# Substitutions in a minibinder for D,D-heptose 1,7-bisphosphate phosphatase

The starting design is a 66-residue minibinder that lays two helices against its target, D,D-heptose 1,7-bisphosphate phosphatase from Bacteroidota. All structures and binding outcomes here come from computation, not measurement.

Target sequence: MRPVLFIDRDGVVLQEPPTDFQIDSISKTSFVKGSISALAQIASSFDYYKVMVTNQDGLGTDSYPEETFFPFHNLMLRTLEGEGFVFDEMIIDRTFASENQPTRKPGTALLQHFFNTAQFDLTRSFVIGDRWSDIQLAKNLGCKAI

Starting design: QEEIEEELEEIREEAMDIIDVYAEVFSKKIEKAGDDKEKRKTYIQIFWNILVYIAEILKERRRRIQ

A model of the two together, with the target as the first chain:
């Protein structure tokens, strides 16, 4: 059984954009100080199953086209891979908060397979995120919040 | 060779046990911070630094037994 590290993207790996919460161009963000080094060290030193969990309101709609999101998102992934870090899974909710979907953090609808105790040890797992929804997600998963 | 690999695995497991202790401590501190986003960000950053420090210790211990 592997412990899982659930990692938020915005505010944890990448700096949150100040206005519209969309990182849809290179100029809107940078890596959080120390995030690349920390993730690289985690991948090389510890045996966590590494999962990105992020809410990206409206991704795939006219308000947030995929062609504005994926170029920088993929640059982030390639940058991390170059330092030795790869997410084992990436869970992206695309719904708006007003839709109240269980797929959006703190809902666990997209994370149900992590309750399989034959594969994952949630008691040694934790969520890293800077928002209340990340704290509540950890509670709903039965793991720790950081 | 097999004894060395067993020792490396024990060191890694010990390090993850230490991470579990810090995760418990910081989980409680972050919960108590409530709506104070800046305090939560500070605790997350400190926890990041602890993980990096533990990883550096692991690398040094691995180097010494190899």
């Amino acid at each position: 059984m592997r412990p899982v590290l659930f990692i938020d993207r915005d505010g944890v790996v990448l700096q949150e954009p100040p206005t519209d919460f969309q990182i849809d161009s290179i100029s809107k963000t940078s890596f959080v100080k120390g995030s690349i080094s920390a993730l690289a060290q985690i991948a090389s030193s510890f045996d966590y199953y590494k999962v990105m969990v992020t809410n990206q309101d409206g991704l795939g709609t006219d308000s947030y086209p995929e062609e504005t999101f994926f170029p920088f998102h993929n640059l982030m992934l390639r940058t991390l891979e170059g330092e030795g870090f790869v997410f084992d899974e990436m869970i992206i909710d695309r719904t708006f908060a007003s839709e109240n979907q269980p797929t959006r953090k703190p809902g666990t609808a997209l994370l149900q397979h992590f309750f399989n105790t034959a594969q994952f040890d949630l008691t040694r797992s934790f969520v890293i995120g800077d928002r209340w929804s990340d704290i509540q997600l950890a509670k709903n998963l039965g793991c720790k919040a950081i | 060779q097999e004894e060395i690999e067993e020792e490396l695995e024990e060191i890694r497991e010990e390090a993850m046990d230490i991470i579990d202790v810090y995760a418990e401590v910081f989980s409680k501190k972050i919960e108590k911070a409530g709506d104070d986003k800046e305090k939560r960000k500070t605790y997350i950053q400190i926890f990041w630094n602890i993980l990096v420090y533990i990883a550096e210790i692991l690398k040094e211990r691995r180097r010494r037994i190899q």

On the binder's first helix, M16 and I19 rest against target Y48, while E13, D17 and D20 form salt bridges with target R124. On the second, F47, W48 and L51 cover a hydrophobic surface that includes target I42, F126, I128 and I146. Binder K37, R40 and K41 lie along the target's charged loops, around E16 and D130.

## K37→R

Would the K37→R mutant outcompete the starting design for the target? Yes, by prediction it would. The lysine forms a salt bridge with target E16. Arginine keeps it, adds another to target D130 and leans against target R131 despite their like charges. Its broad guanidinium group probably suits a site with neighboring carboxylates. This mutant becomes the best design so far.

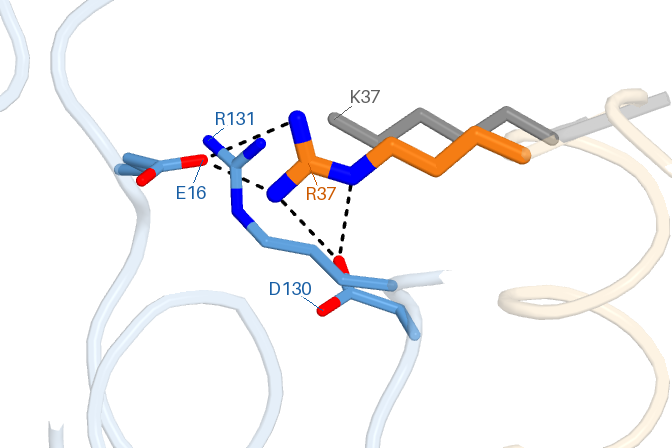
K37→R beside target E16, D130 and R131, with the old side chain gray, the new one orange and target residues blue. In every panel, a dashed line is a polar contact in that particular model; some don't hold up in repeat predictions, and the text doesn't count them.

## A15→E + K59→E

With A15→E + K59→E, is binding tightened or loosened? Greatly loosened, the prediction suggests. Binder A15 grazes target F46, and K59 hydrogen-bonds to target Q41. The mutant cannot be placed reliably, so its contacts are unknown. A carboxylate beside the aromatic ring could be costly, as could losing the lysine's bond. Neither substitution is kept.

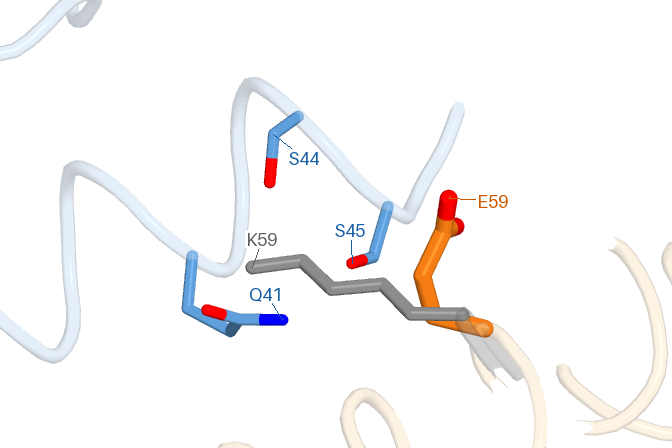
K59→E with target Q41, S44 and S45.

## I19→Y

Is the I19→Y mutant worse at binding than the best design so far? Yes, it is predicted to be far worse. The isoleucine nestles against target F46 and F126, whereas the mutant finds no dependable position. Tyrosine is longer and has a polar tip, so it probably overfills this hydrophobic space. I19 stays.

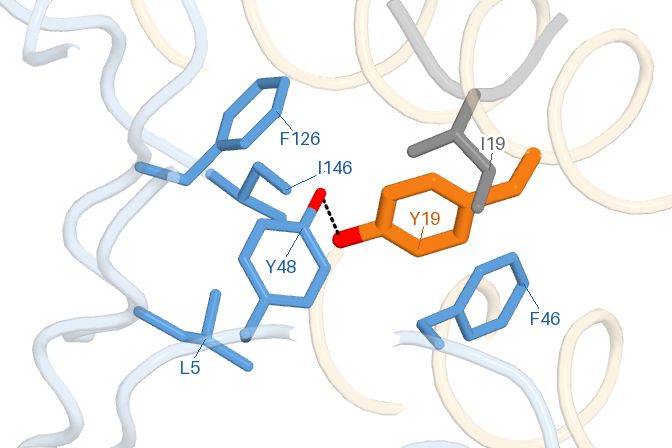
I19→Y among target F46, Y48 and F126.

## I19→R + A23→H + R37→H + I54→T

Does the binder bind better with I19→R + A23→H + R37→H + I54→T? No, it is computed to be much worse, and its placement is uncertain. Binder I19 and I54 both lie against target F46, and their replacements are more polar. Histidine adds bulk at binder position 23, near target F126, and is unlikely to match R37's salt bridges. Any of these could contribute, and all are dropped.

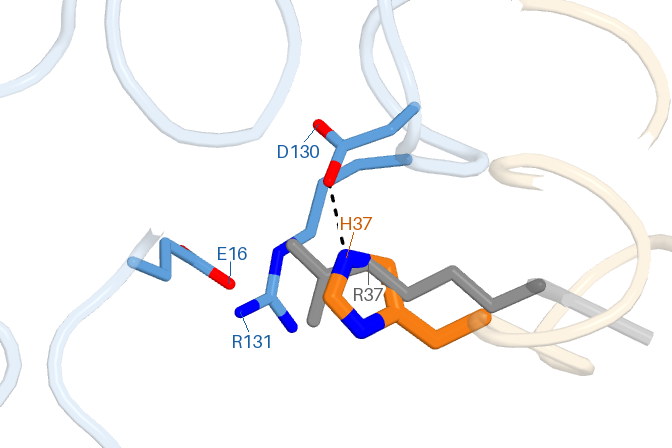
R37→H with target E16, D130 and R131.

## E24→K + I44→F + V52→A + L58→I

Does E24→K + I44→F + V52→A + L58→I improve or worsen binding? It worsens it in the model. Binder position 24 still touches target K144, now with a like charge. The phenylalanine trades I44's contacts with target G129, D130 and I146 for V12 and I128. Binder A52 loses target A38, and I58 loses target F46. Thinner packing may explain the result, and the set is discarded.

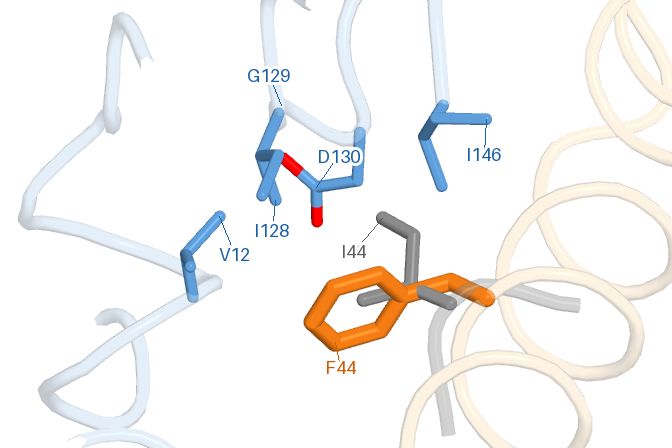
I44→F among target V12, I128, G129, D130 and I146.

## R37→E + K59→R

Would the R37→E + K59→R mutant bind better or worse than the best design so far? Worse, as predicted. Binder R59 preserves the hydrogen bond to target Q41. Binder E37, however, gives up the salt bridges to target E16 and D130 and puts a negative charge near D130. That reversal is the likelier cause, although it is not tested alone. Neither change is kept.

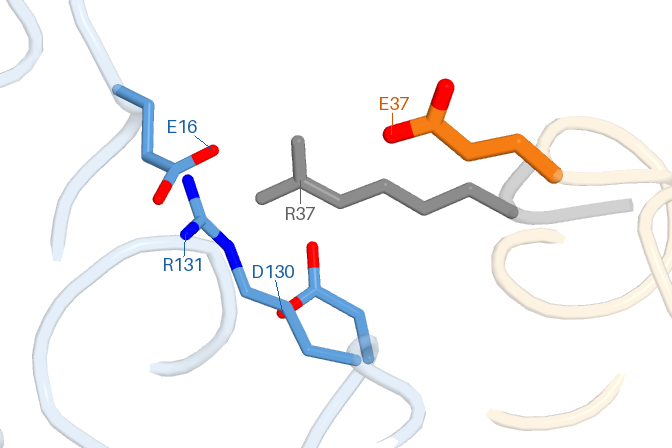
R37→E with target E16, D130 and R131.

## R12→Y + R37→N

Would the R12→Y + R37→N mutant outcompete the best design so far? Plausibly not; their predictions are evenly matched. Asparagine makes no lasting contact in place of R37's salt bridges. Binder R12 only skims the target, but tyrosine lies against target F46 and hydrogen-bonds to the backbone of target D47. A gain there may offset the loss. The best design so far stands.

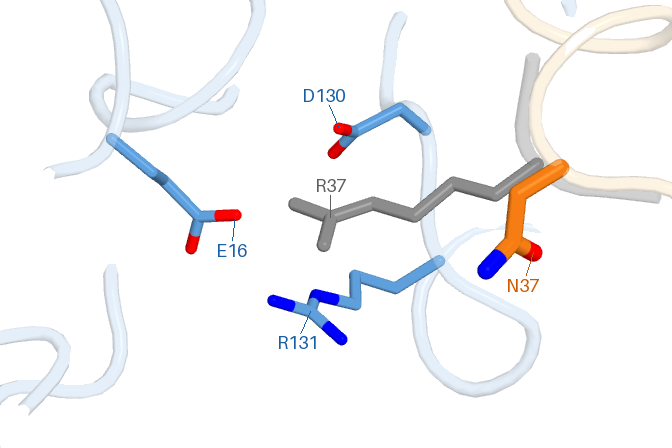
R37→N with target E16, D130 and R131.

## A23→Q + R37→D + E56→H + L58→I

With A23→Q + R37→D + E56→H + L58→I, is binding tightened or loosened? Sharply loosened, by the look of the model, which yields no trustworthy arrangement. Aspartate could be repelled by R37's acidic partners, and glutamine may crowd target F126, K144 and I146. The other substitutions alter binder positions beside target Q41 and F46. Their effects cannot be separated, and none is retained.

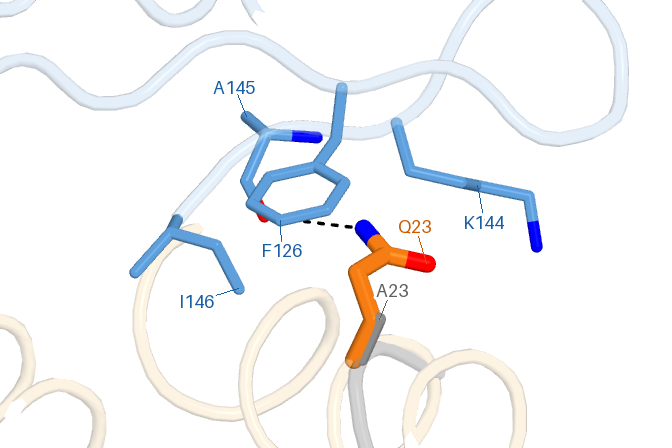
A23→Q with target F126, K144, A145 and I146.

## A15→R + M16→Y + D17→S + E24→Q

Is the A15→R + M16→Y + D17→S + E24→Q mutant worse at binding than the best design so far? Yes, far worse by computation, with no settled placement. It removes D17's salt bridge to target R124 and the charge beside target K144. It also puts larger side chains where A15 approaches target F46 and M16 meets target P3 and Y48. Crowding and lost attraction are both possible, and the mutant is set aside.

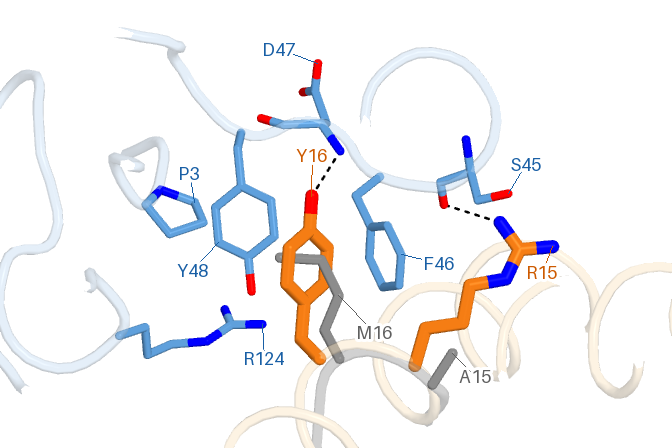
M16→Y and A15→R near target P3, F46, D47 and Y48.

## R40→Q + L58→Q

Does the binder bind better with R40→Q + L58→Q? No, the prediction is worse. Binder R40 hydrogen-bonds to the backbone of target D130 and rests on target I135, while L58 covers target S45 and F46. Both glutamines only brush these sites, and binder R37 and K41 also lose packing against target D130. Either substitution could be responsible, and neither is kept.

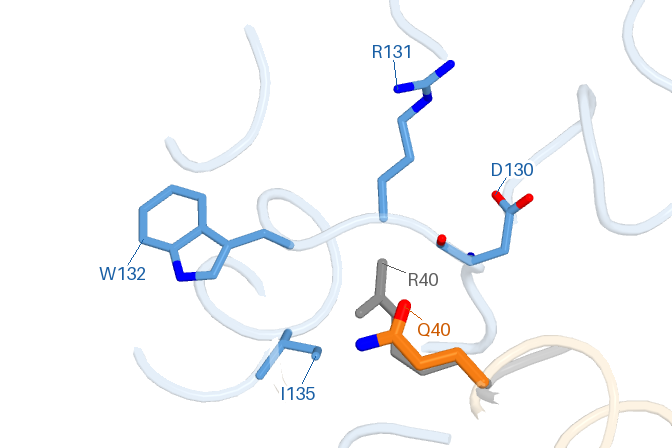
R40→Q with target D130, R131, W132 and I135.

## A23→G + R40→Q

Does A23→G + R40→Q improve or worsen binding? It is expected to worsen it. Glycine, like alanine, sits lightly by target F126, K144 and I146. Glutamine touches target D130 but lacks R40's backbone hydrogen bond and its contact with target I135, which suggests that arginine's reach matters. The pair is dropped.

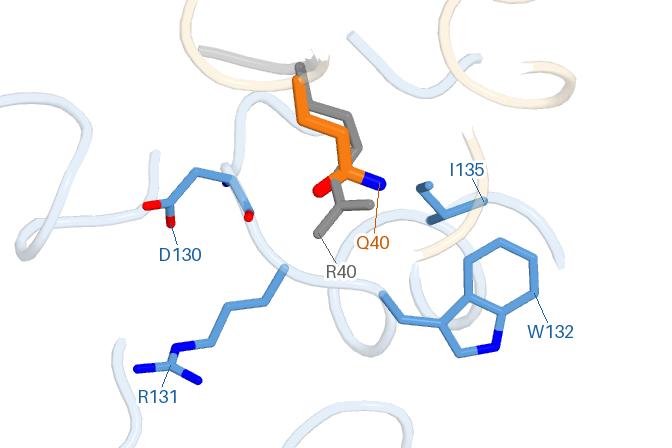
R40→Q beside target D130, R131 and I135.

## A23→G

Would the A23→G mutant bind better or worse than the best design so far? Neither; it is predicted to be about the same and is not adopted. The faint contacts with target F126, K144 and I146 persist, so the methyl group seems dispensable. This points to R40→Q as the cause of the previous mutant's decline.

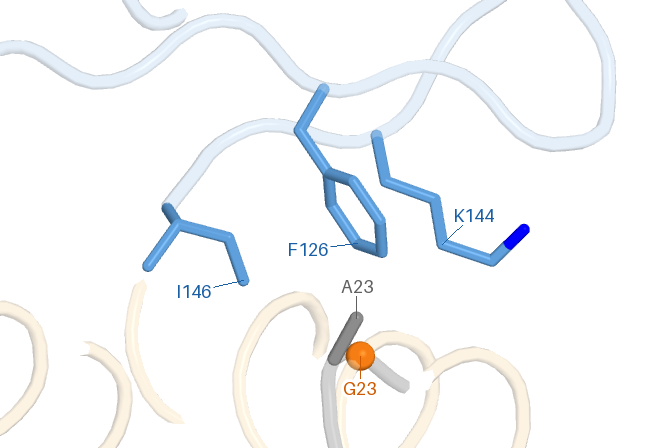
A23→G with target F126, K144 and I146.

## E13→R

Would the E13→R mutant outcompete the best design so far? Plausibly not; they look level in the model. The salt bridge to target R124 gives way to a glancing contact, while binder R12 and M16 settle against target F46. The bridge may matter little because binder D17 also pairs with target R124. E13 remains.

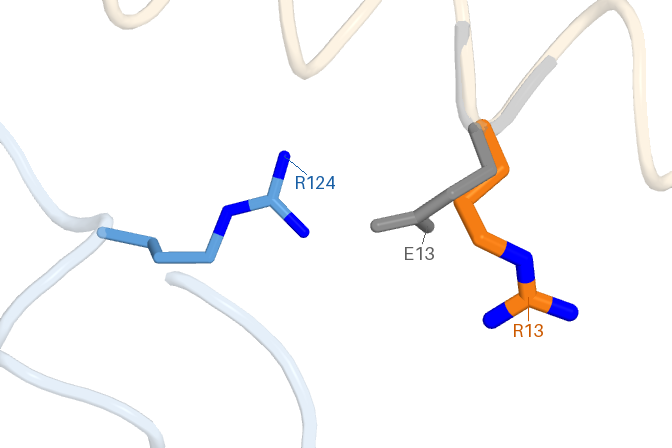
E13→R beside target R124.

## R40→D + L51→N + I54→F + A55→R

With R40→D + L51→N + I54→F + A55→R, is binding tightened or loosened? Heavily loosened, in a prediction that leaves the mutant's position unresolved. An acid replaces the arginine by target D130, and a polar amide replaces the leucine against target I42. Binder positions 54 and 55 both grow beside target F46. Repulsion, buried polarity and crowding could all contribute, and nothing is carried forward.

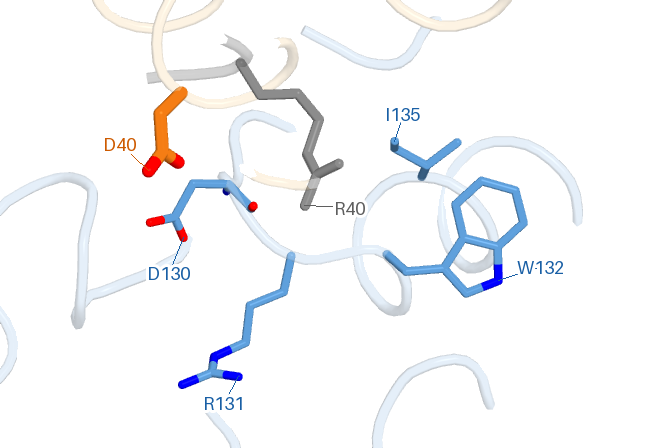
R40→D, overlaid on the earlier design's pose, with target D130, R131, W132 and I135.

## A15→L + E24→D + S27→W + E31→W

Is the A15→L + E24→D + S27→W + E31→W mutant worse at binding than the best design so far? Yes, it is modelled as much worse and has no credible binding position. Tryptophan may not fit where the small S27 skirts the target strand from K144 to I146. Binder E31's salt bridge to target K139 is also removed. The substitutions by target F46 and K144 cannot be judged separately, and all are rejected.

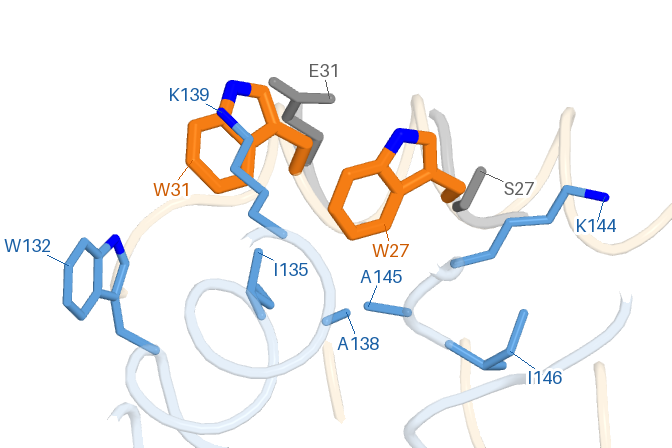
S27→W and E31→W near target I135, K139, K144 and I146.

## Q45→E + L51→I

Does the binder bind better with Q45→E + L51→I? Yes, it is predicted to be far better. Isoleucine keeps the leucine's contact with target I42 and adds target A38, so its branching may suit that helix. Binder position 45 stays loosely beside target V32 and K33, where a negative charge might help.

Binder R12, A15 and M16 gain contact with target F46, but other contacts go, including D20's salt bridge to target R124. The contacts do not fully explain so large a gain. Both substitutions enter the best design so far.

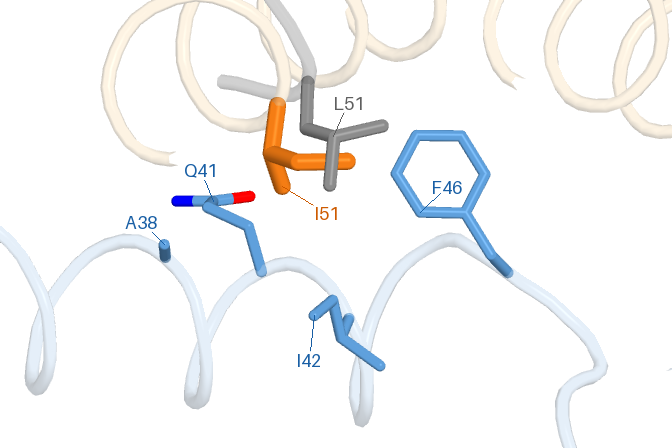
L51→I among target A38, Q41, I42 and F46.

## I30→V + K41→H

Does I30→V + K41→H improve or worsen binding? It improves it, according to the computation. The smaller valine still reaches target I135 and I146. Histidine keeps the lysine's contact with target D130 and adds a hydrogen bond to it. Binder R40 shifts its backbone bonding from target D130 to G129 and R131. A closer fit to this loop may be the reason, and both changes are kept.

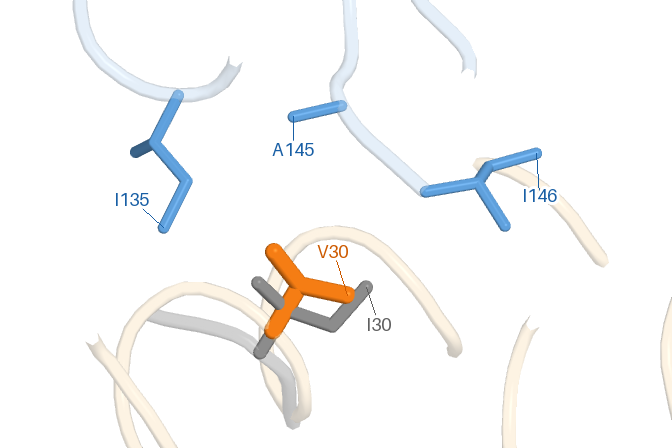
I30→V with target I135, A145 and I146.

## Q1→S + A23→G + A55→G + I57→D

Would the Q1→S + A23→G + A55→G + I57→D mutant bind better or worse than the best design so far? Better, by prediction. Binder positions 1 and 57 make no sustained target contact before or after. The glycines lighten contact with target F126, K144 and I146 at position 23, and with target Q41 and F46 at position 55.

Elsewhere, binder D35 and R37 gain hydrogen bonds to the backbones of target W132 and D130, respectively, while binder S27 loses one to target A145. The helices may settle differently, but no single substitution can be credited. All are carried forward.

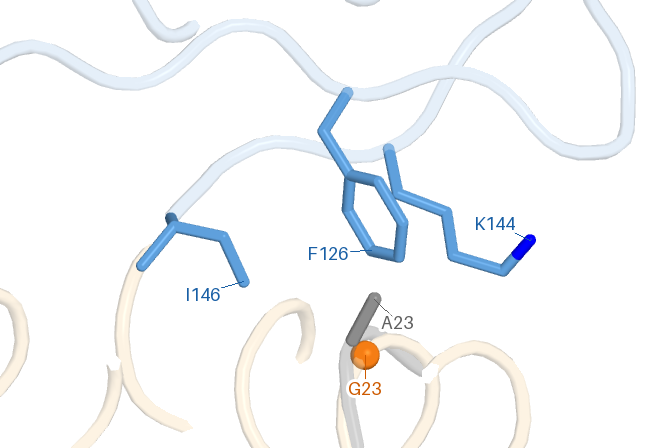
A23→G beside target F126, K144 and I146.

## R12→F + E56→Q + L58→I + K59→R

Would the R12→F + E56→Q + L58→I + K59→R mutant outcompete the best design so far? No, it is expected to lose. Phenylalanine keeps R12's contact with target F46 but swaps target D47 for S45, and binder I58 touches the same residues as leucine. Binder E56's hydrogen bond to target Q41 and K59's to target S44 both disappear, as does D20's salt bridge to target K144. These losses may outweigh the contacts gained elsewhere, and the set is not kept.

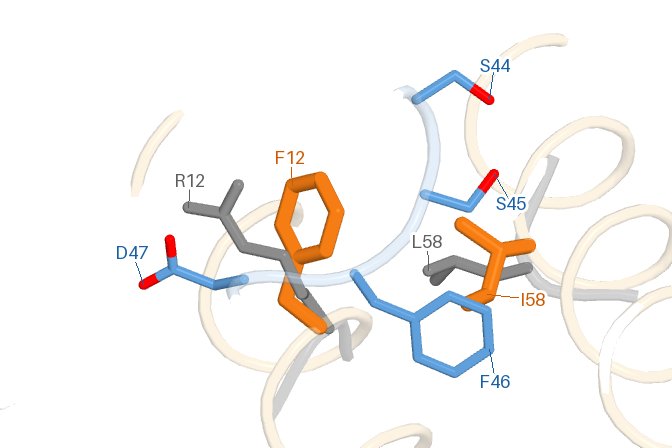
R12→F and L58→I with target S44, S45, F46 and D47.

## The final design

The best design overall carries Q1→S + A23→G + I30→V + K37→R + K41→H + Q45→E + L51→I + A55→G + I57→D. It is predicted to bind far better than the starting design, with a confidently modelled interface.

Final sequence: SEEIEEELEEIREEAMDIIDVYGEVFSKKVEKAGDDREKRHTYIEIFWNIIVYIGEDLKERRRRIQ

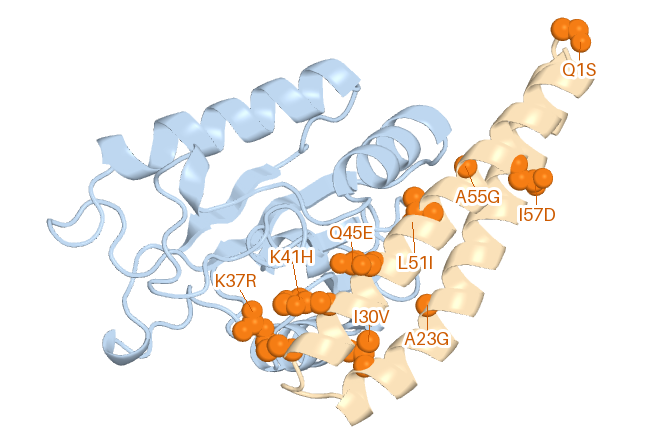
The final complex, with the target pale blue, the binder pale orange and side chains that differ from the start as orange spheres.

## What this target wants from a binder

The predictions favor a closely fitted hydrophobic center. Binder M16, I19, I54 and L58 surround target F46, while I44, F47 and W48 cover target I128. Binder I51 meets target A38 and I42, and V30 meets target I135 and I146. Several of these positions are never varied alone, so their role is inferred mainly from contacts.

At the target loop around D130, the predictions favor arginine at binder positions 37 and 40, with histidine at 41 as part of an improved pair. Around the rim, binder acids pair with target R124, K139 and K144, although E13's bridge appears expendable.

The clearest things to avoid are tyrosine at binder position 19 and glutamine at 40. Acids at 37 or 40, and larger side chains at 15, 23, 27 or 55, appear only in mutants predicted to bind worse, though always alongside other substitutions.